# Tuning a nanobody against glucose 1-dehydrogenase

The target is glucose 1-dehydrogenase from Pseudomonadota.

Target sequence: MADLFDLSGRHVLVTGASSGLGRHFAGTLARAGARLSLCARRADALAETVARIAEAGGQAHAVVMDVTDAASIERALDAAETRFGPVQVLVNNAGVTATKPALDLTEADWDGVLDTNLKGVWLVAQAAGQRMVRHGTGGSIVNIASILGLRVTGGLAPYAASKAGVVQLTKSLALEWARHRIRVNALAPGYIKTELNDAFFESEAGKALIKRVPQRRLGEAAELDGPLLLLASDAGAYMTGSVVAVDGGHLVSGL

Starting nanobody, numbered sequentially along the chain: QVQLQESGGGLEQAGDSLRLSCAASGLTFSREYMGWFRQAPGKEREFVAYINSNGDITYYTNSVKGRFTISRDNAKNTVYLQMNSLKPEDTAVYYCARIPVPGRIVPRGQLEYWGQGTQVTVSS

A model of the two together, with the target as the first chain:
Amino acid sequence: MADLFDLSGRHVLVTGASSGLGRHFAGTLARAGARLSLCARRADALAETVARIAEAGGQAHAVVMDVTDAASIERALDAAETRFGPVQVLVNNAGVTATKPALDLTEADWDGVLDTNLKGVWLVAQAAGQRMVRHGTGGSIVNIASILGLRVTGGLAPYAASKAGVVQLTKSLALEWARHRIRVNALAPGYIKTELNDAFFESEAGKALIKRVPQRRLGEAAELDGPLLLLASDAGAYMTGSVVAVDGGHLVSGL
Amino acid sequence: QVQLQESGGGLEQAGDSLRLSCAASGLTFSREYMGWFRQAPGKEREFVAYINSNGDITYYTNSVKGRFTISRDNAKNTVYLQMNSLKPEDTAVYYCARIPVPGRIVPRGQLEYWGQGTQVTVSS
């Protein structure tokens, strides 16, 4: 029986891997057999995740990377290649938010979000793509977008703009890089339960938000596993330029 | 079933040369990217080199560039690693492996592409 989702022997690089969904994705990818280069601005923030993967019999190492700094990205890719050879899958997960009414946003608030969430995604994708071309291996790039790249809510204008930019960037790169056997797709989560957002979703505002999700609940991080593995592995071999929503129906909920 | 058999390891002195071989069966060798990895005592397995299916693209980790040469003979289903100017730091078990290429779907039991390895020991 073919295991379409198996990543055994694949080198996967994950940005923003020190917490939240990035940490969860690292575990998922390791269980699928991937060798992992886990990237964050500080290597010590990755120590627990690397240790957990090693205890489970997987292979990972911590790599320092600032997605807003092209020289840092090149050094990180060099370290990754030294450990596991060519990077074959990139999970572009690094991101930040700034929750503030649009009329109160400063230029610095805007730049901080856009530089990480959009420019950083492009810089890492470009550097990884250039190496995939030089190595002749092809590859898969999975950009972590958001349903807020496809619809909006108040107080998150730079975040929503950045994630909409990631959606279009995904399609652009998919078009240009298909000839190099590089697939580029986006995963667009809805509201996913994490330890970082528990208090909000227990509030009245959070409960009201959940009522607007057609499935009437938050997603669990594990419910992103199938879609992530679909896009990262040969199970997605004919998918490029796709935006896969995992949101309990939130995108198509009533007006 | 895929089988990879490394050979050619041994005890060498620093500055010497050694050639490793990896014979492959149970796969369409001429379509596979092949690589060498090594594992030093007490360390994790690390990448050494790879070669594409027709041999015109190679890549080496920095610590072996200019000293090691990967090659292949598709008629003999064999990949080689020529190791020149050996250093004590090259002491490790050397493994050959298939480098996964996108668009190849294989049964799970055939994704295990490590041989048993061959020991290279380089003395002072």
């Amino acid at each position: 029986m073919a295991d379409l989702f198996d990543l055994s022997g694949r080198h996967v690089l994950v940005t923003g891997a020190s917490s939240g969904l990035g940490r969860h994705f690292a575990g998922t990818l390791a269980r699928a057999g991937a060798r992992l280069s886990l990237c964050a601005r500080r290597a010590d923030a990755l120590a627990e995740t690397v240790a957990r993967i090693a205890e489970a019999g997987g292979q990972a190492h911590a790599v320092v990377m600032d997605v807003t700094d092209a020289a840092s990205i090149e050094r990180a890719l060099d370290a990754a290649e030294t450990r596991f050879g060519p990077v074959q899958v990139l999970v572009n997960n690094a991101g930040v938010t700034a929750t503030k009414p649009a009329l109160d946003l400063t230029e610095a608030d805007w730049d901080g979000v856009l530089d990480t969430n959009l420019k950083g995604v492009w810089l890492v994708a470009q550097a990884a793509g250039q190496r995939m071309v030089r190595h002749g291996t092809g590859g898969s790039i999975v950009n972590i977008a958001s349903i807020l790249g496809l619809r909006v809510t108040g107080g998150l204008a730079p975040y929503a703009a950045s994630k909409a930019g990631v959606v279009q960037l995904t399609k652009s790169l998919a078009l240009e890089w298909a000839r190099h056997r590089i697939r580029v797709n986006a995963l667009a989560p809805g509201y996913i339960k994490t330890e970082l957002n528990d208090a909000f979703f227990e509030s009245e505002a959070g409960k009201a938000l959940i009522k607007r999700v057609p499935q009437r609940r938050l997603g669990e991080a594990a419910e992103l596993d199938g879609p992530l593995l679909l896009l990262a592995s040969d199970a997605g071999a004919y998918m490029t330029g796709s935006v896969v929503a995992v949101d309990g129906g939130h995108l198509v909920s009533g007006l | 079933q895929v089988q990879l058999q490394e050979s050619g390891g041994g005890l060498e002195q620093a500055g010497d040369s050694l050639r490793l071989s990896c014979a492959a069966s149970g796969l369409t060798f001429s379509r596979e990217y092949m690589g060498w990895f090594r594992q030093a005592p007490g360390k994790e397995r690390e990448f050494v080199a790879y070669i594409n299916s027709n041999g015109d693209i190679t890549y080496y980790t920095n610590s072996v560039k200019g000293r090691f040469t990967i090659s292949r003979d598709n008629a003999k289903n064999t990949v080689y690693l020529q190791m020149n100017s050996l250093k004590p730091e090259d002491t490790a078990v050397y493994y050959c492996a298939r480098i996964p290429v996108p668009g190849r779907i294989v049964p799970r039991g055939q994704l295990e592409y490590w041989g048993q390895g061959t020991q290279v020991t380089v003395s002072s």

Nothing here was measured: every structure and every effect on binding comes from a prediction.

## 1. P107→L

The binder's P107, in CDR3, only grazes the target's A2. Predicted affinity for the P107→L variant goes down, so the starting sequence remains the working design.

The variant cannot be placed reliably on the target, which leaves no contacts to inspect. Proline restricts its backbone, so it may matter more for shaping CDR3 than for anything it touches.

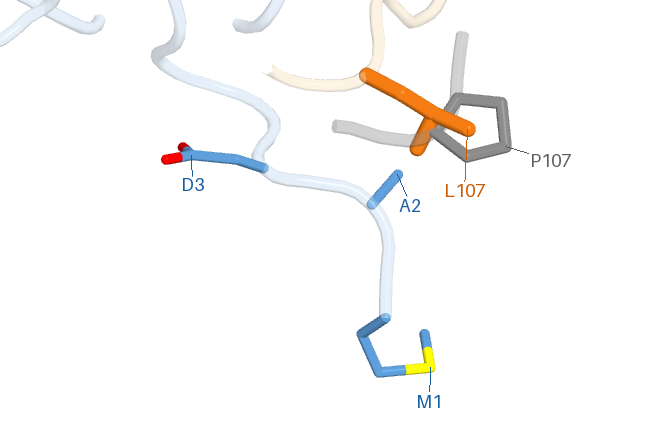
P107→L beside target M1, A2 and D3, with the old side chain in gray, the new one in orange and target residues in blue. Each close-up shows one of several predicted models, with close polar atoms joined by dashes; some don't hold up in repeat predictions, and the text doesn't count them.

## 2. R104→E/P107→R

These CDR3 positions have little contact: R104 brushes the target's R10 and D234, and P107 its A2. When R104→E/P107→R is introduced into the working design, predicted binding declines sharply, and neither substitution is kept.

Again no dependable pose emerges. Glutamate could be repelled by the target's D234, though its R10 is also close, and the proline is missing once more. The two effects cannot be separated.

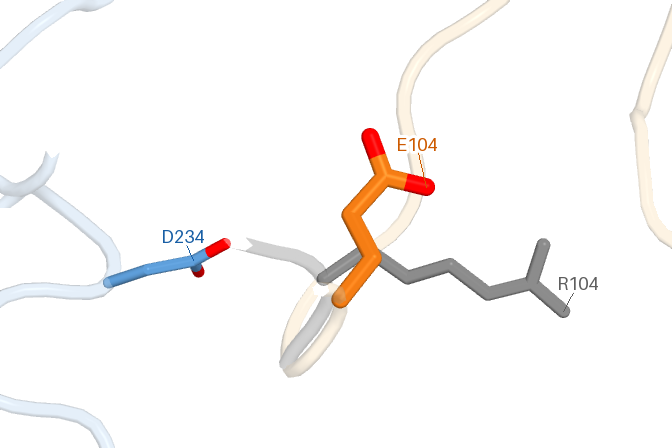
R104→E near target D234.

## 3. Y50→N/I105→L

The binder's Y50, in CDR2, lies against the target's P86 and H135, hydrogen-bonding to the histidine's side chain and backbone. I105, in CDR3, rests on the target's L4. Modelled binding under Y50→N/I105→L is severely impaired, and the pair is dropped.

The variant's position on the target is uncertain. Asparagine lacks tyrosine's ring and reach, making it the likelier culprit, but leucine's different branching could contribute.

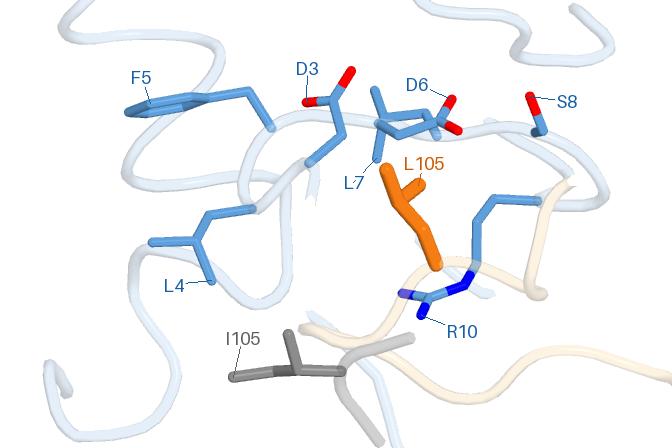
I105→L, with the variant overlaid on the earlier design's pose, beside target residues D3 to S8 and R10.

## 4. P102→M/L111→H

In CDR3, P102 sits against the target's T137 and G138, and L111 against its D6. Predicted affinity for the P102→M/L111→H variant goes up substantially, and it becomes the working design.

M102 spreads across the target's R10, Q88, G138 and G139 and forms a backbone-to-backbone hydrogen bond with its T137. H111 touches the target's S8 as well as D6. The binder's Y33 gains a bond to the target's H135 backbone and its V101 settles on T137, while framework residues F47 and W114 lose some packing.

Replacing proline frees a backbone NH, methionine can mold itself to the surface, and histidine seems a better neighbor for aspartate than leucine. Either substitution, or both, could be responsible.

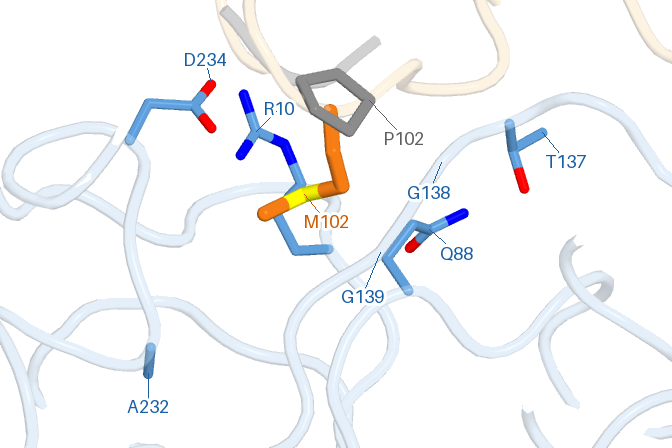
P102→M among target R10, Q88, T137, G138, G139, A232 and D234.

## 5. Y33→H

The binder's Y33, in CDR1, hydrogen-bonds to the backbone of the target's H135 and G136 and leans on G136 and T137. With Y33→H in the working design, predicted binding declines, so tyrosine stays.

H33 retains the G136 bond and T137 contact but no longer bonds to H135. Some new packing appears elsewhere, yet the binder's Y50 loses its bond to the H135 side chain and V101 leaves the target's T137. Histidine is probably too short to hold this network together.

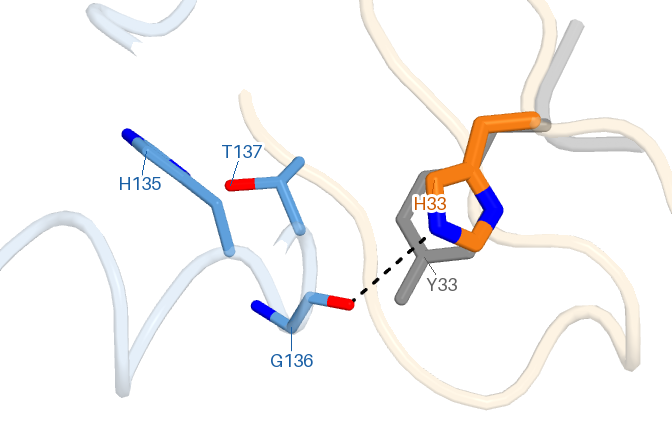
Y33→H beside target H135, G136 and T137.

## 6. P100→N

CDR3's P100 rests on the target's G9 and R10. Computed binding under P100→N is heavily impaired, and the substitution is discarded.

N100 keeps that packing and adds hydrogen bonds to the target's S8 backbone, R10 and Q88, while the binder's Y33 loses its bond to the target's H135. The contacts do not readily explain so large a drop. New hydrogen bonds may fail to repay the cost of stripping water from a polar group.

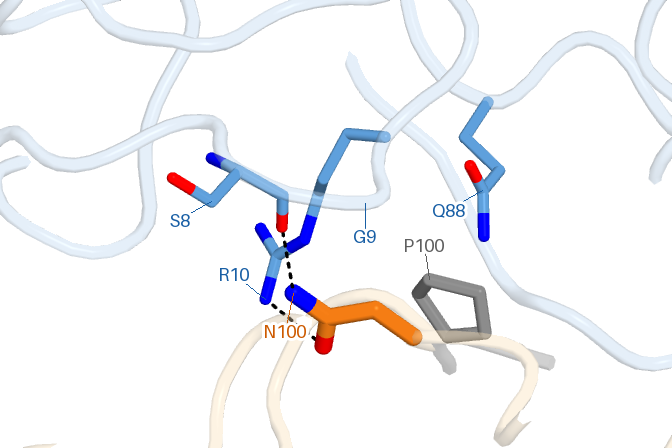
P100→N with target S8, G9, R10 and Q88.

## 7. V106→Y

V106, in CDR3, makes only glancing contact with the target's R10. Predicted affinity for the V106→Y variant goes down, leaving the working design unchanged.

Tyrosine engages R10 no better than valine. A few contacts form elsewhere, but the bond from the binder's Y33 to the target's H135 again disappears. The bulky ring may shift the loop without finding a surface of its own.

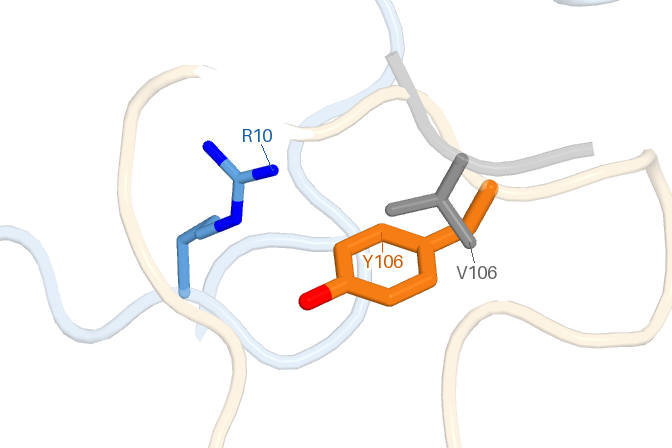
V106→Y near target R10.

## 8. Y33→H/I57→T

The binder's Y33 bonds to the target's H135 and G136 backbone, while I57, in CDR2, just skims the target's R134. When Y33→H/I57→T is introduced, modelled binding declines steeply, and the pair is set aside.

H33 shows the same losses as in trial 5, and T57 only brushes the target's R134 and H135. The drop exceeds that of Y33→H alone, suggesting that threonine adds a cost in this combination, although the contacts do not show why.

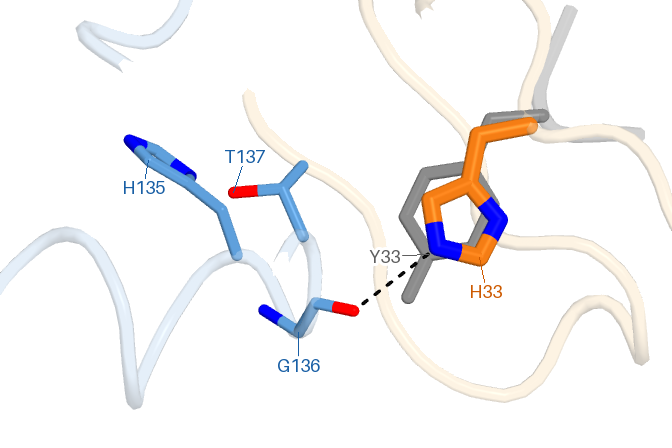
Y33→H, from the double variant, beside target H135, G136 and T137.

## 9. M102→L/H111→A

The binder's M102 covers the target's R10, Q88, G138 and G139 and bonds to the T137 backbone, while H111 touches the target's D6 and S8. Predicted binding under M102→L/H111→A is greatly impaired, so methionine and histidine remain.

L102 preserves the backbone bond but packs only against G139, and A111 reaches only S8. The binder's Y33 also loses its H135 bond. A free backbone NH at 102 appears insufficient, and side-chain reach probably matters at one or both positions.

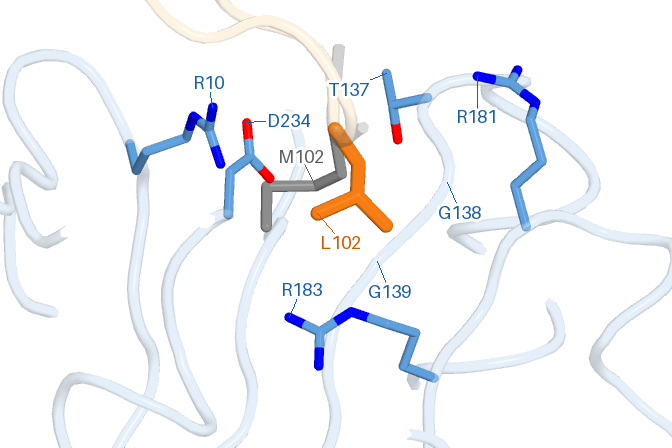
M102→L among target R10, T137, G138, G139, R181, R183 and D234.

## 10. V101→S

V101, in CDR3, lies against the target's T137. Predicted affinity for the V101→S variant goes down markedly, and valine is retained.

Serine still touches T137, so the contacts offer no explanation. Valine's branched, nonpolar side chain may cover the threonine better or steady the loop.

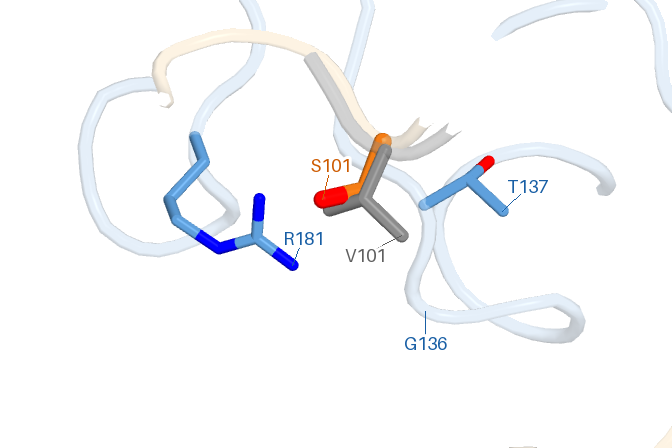
V101→S near target G136, T137 and R181.

## 11. I57→R

CDR2's I57 has only a marginal contact with the target's R134. When I57→R is introduced, predicted binding improves, and this variant becomes the working design.

R57 lies along the target's R134 and H135 and hydrogen-bonds to their backbone, and the binder's F47 regains contact with the target's P86. These target residues end a helix, where exposed carbonyls welcome a positively charged donor. Arginine probably spans a gap that isoleucine and threonine cannot.

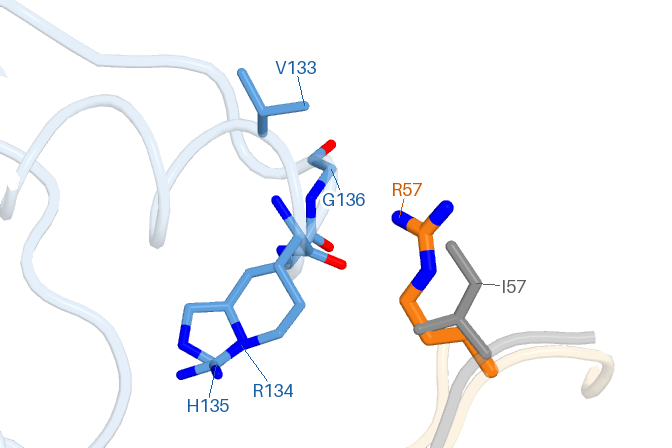
I57→R beside target V133, R134, H135 and G136.

## 12. H111→W

CDR3's H111 now rests on the target's D6. Modelled binding under H111→W is essentially preserved, and the working design keeps histidine.

W111 lies against the target's R10 instead. Aromatic rings pair well with arginine, so this may be an even trade of one contact for another.

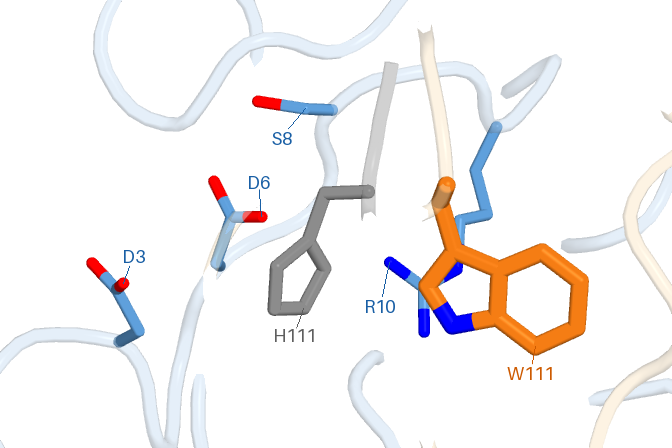
H111→W with target D3, D6, S8 and R10.

## 13. Y33→H

With R57 now present, the binder's Y33 still bonds to the target's H135 and G136 backbone and contacts T137. Predicted affinity for the Y33→H variant goes down, and it is not carried forward.

H33 merely grazes the target's Q88, G136 and T137. The binder's Y50 switches its bond from the H135 side chain to the backbone, V101 loses its hold on T137, and M102 loses its backbone bond there. R57 apparently cannot substitute for tyrosine's support of this patch.

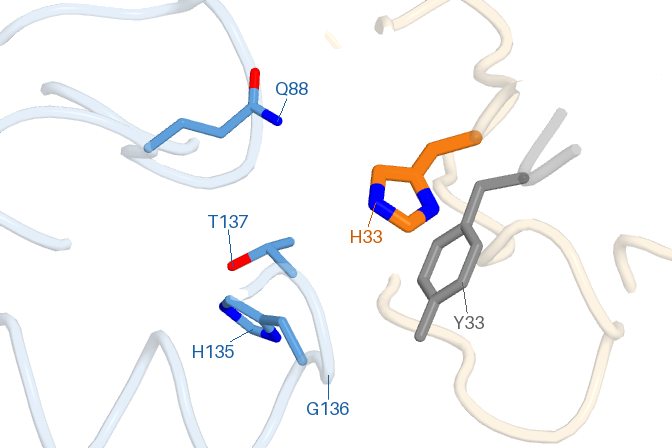
Y33→H near target Q88, H135, G136 and T137.

## 14. P100→H/R108→K

In CDR3, P100 contacts the target's G9, R10 and Q88, bonding to Q88 through its own backbone, and R108 forms a salt bridge with the target's D3. When P100→H/R108→K is introduced, computed binding improves, giving a new working design.

H100 keeps the Q88 bond and hydrogen-bonds to the target's R10 and D234. K108 gives up the salt bridge but still touches D3 and bonds to it through the binder's backbone. The binder's H111 gains a bond to R10, while M102 slips off it.

Histidine can both donate and accept hydrogen bonds, which may let it link R10 and D234 as asparagine did not. Neither substitution is tested alone, so the credit cannot be assigned.

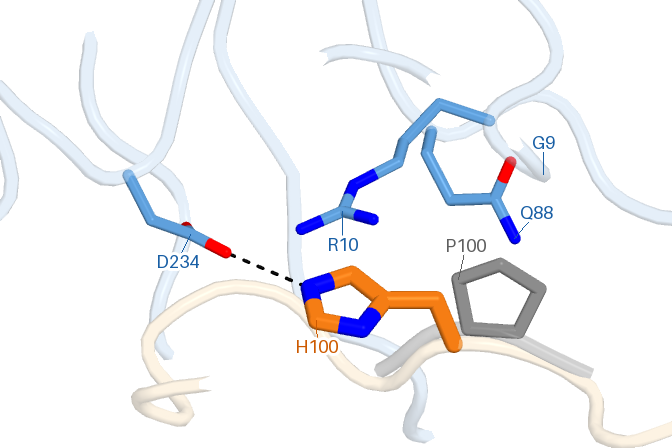
P100→H among target G9, R10, Q88 and D234.

## 15. Y33→H/R98→F

The binder's Y33 holds the target's H135–T137 stretch, and R98, in CDR3, sits near the like-charged R10 of the target. Predicted binding under Y33→H/R98→F is strongly impaired, and neither substitution is adopted.

F98 removes the like charge but finds no stable target contact. H33 bonds only to G136, and the binder's Y50 and R57 both lose bonds to H135. Y33→H is unfavorable alone, so it probably explains part of the drop, and R98→F's share is uncertain.

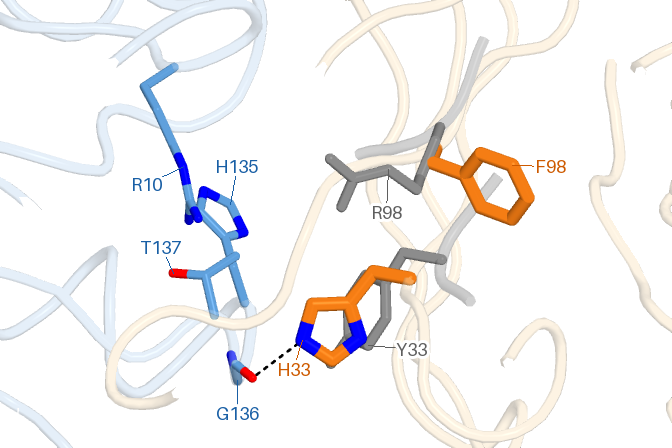
Y33→H/R98→F with target R10, H135, G136 and T137.

## The resulting design

The best design is that of trial 14, carrying I57→R/P100→H/P102→M/R108→K/L111→H. It is predicted to bind far better than the start, with a confidently modelled interface.

Final sequence: QVQLQESGGGLEQAGDSLRLSCAASGLTFSREYMGWFRQAPGKEREFVAYINSNGDRTYYTNSVKGRFTISRDNAKNTVYLQMNSLKPEDTAVYYCARIHVMGRIVPKGQHEYWGQGTQVTVSS

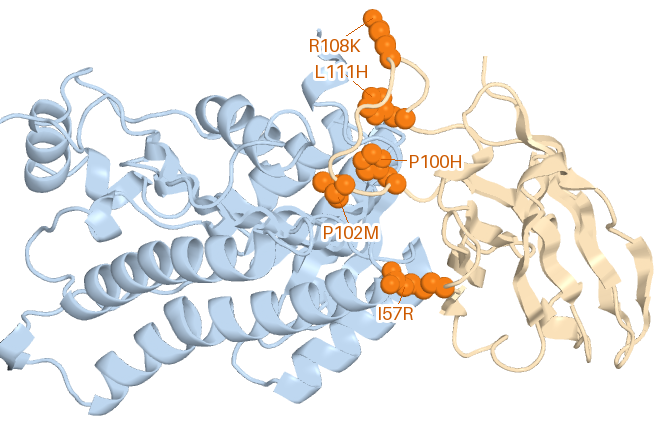
The whole final complex, with the target in pale blue, the binder in pale orange and side chains that differ from the start as orange spheres.

## What this target wants from a binder

Around the target's R134–G139, the predictions favor long side chains that can reach backbone groups or cover the surface. On the binder, that means tyrosine at 33, arginine at 57 and nonpolar valine at 101. Tyrosine at 50 and flexible methionine at 102 are also favored, though tested only in pairs.

Near the target's D6, R10 and D234, the predictions favor histidine at binder position 100, alongside lysine at 108, and histidine or tryptophan at 111. The binder's F37, E44, R45, F47 and Y59 hold the target's E81–P86 in the model, and its E112 pairs with the target's R35, but none of these is varied.

The predictions argue against shortening the binder's Y33, placing asparagine at 100 or serine at 101, putting bulky tyrosine at 106, or replacing P107, however little it touches the target.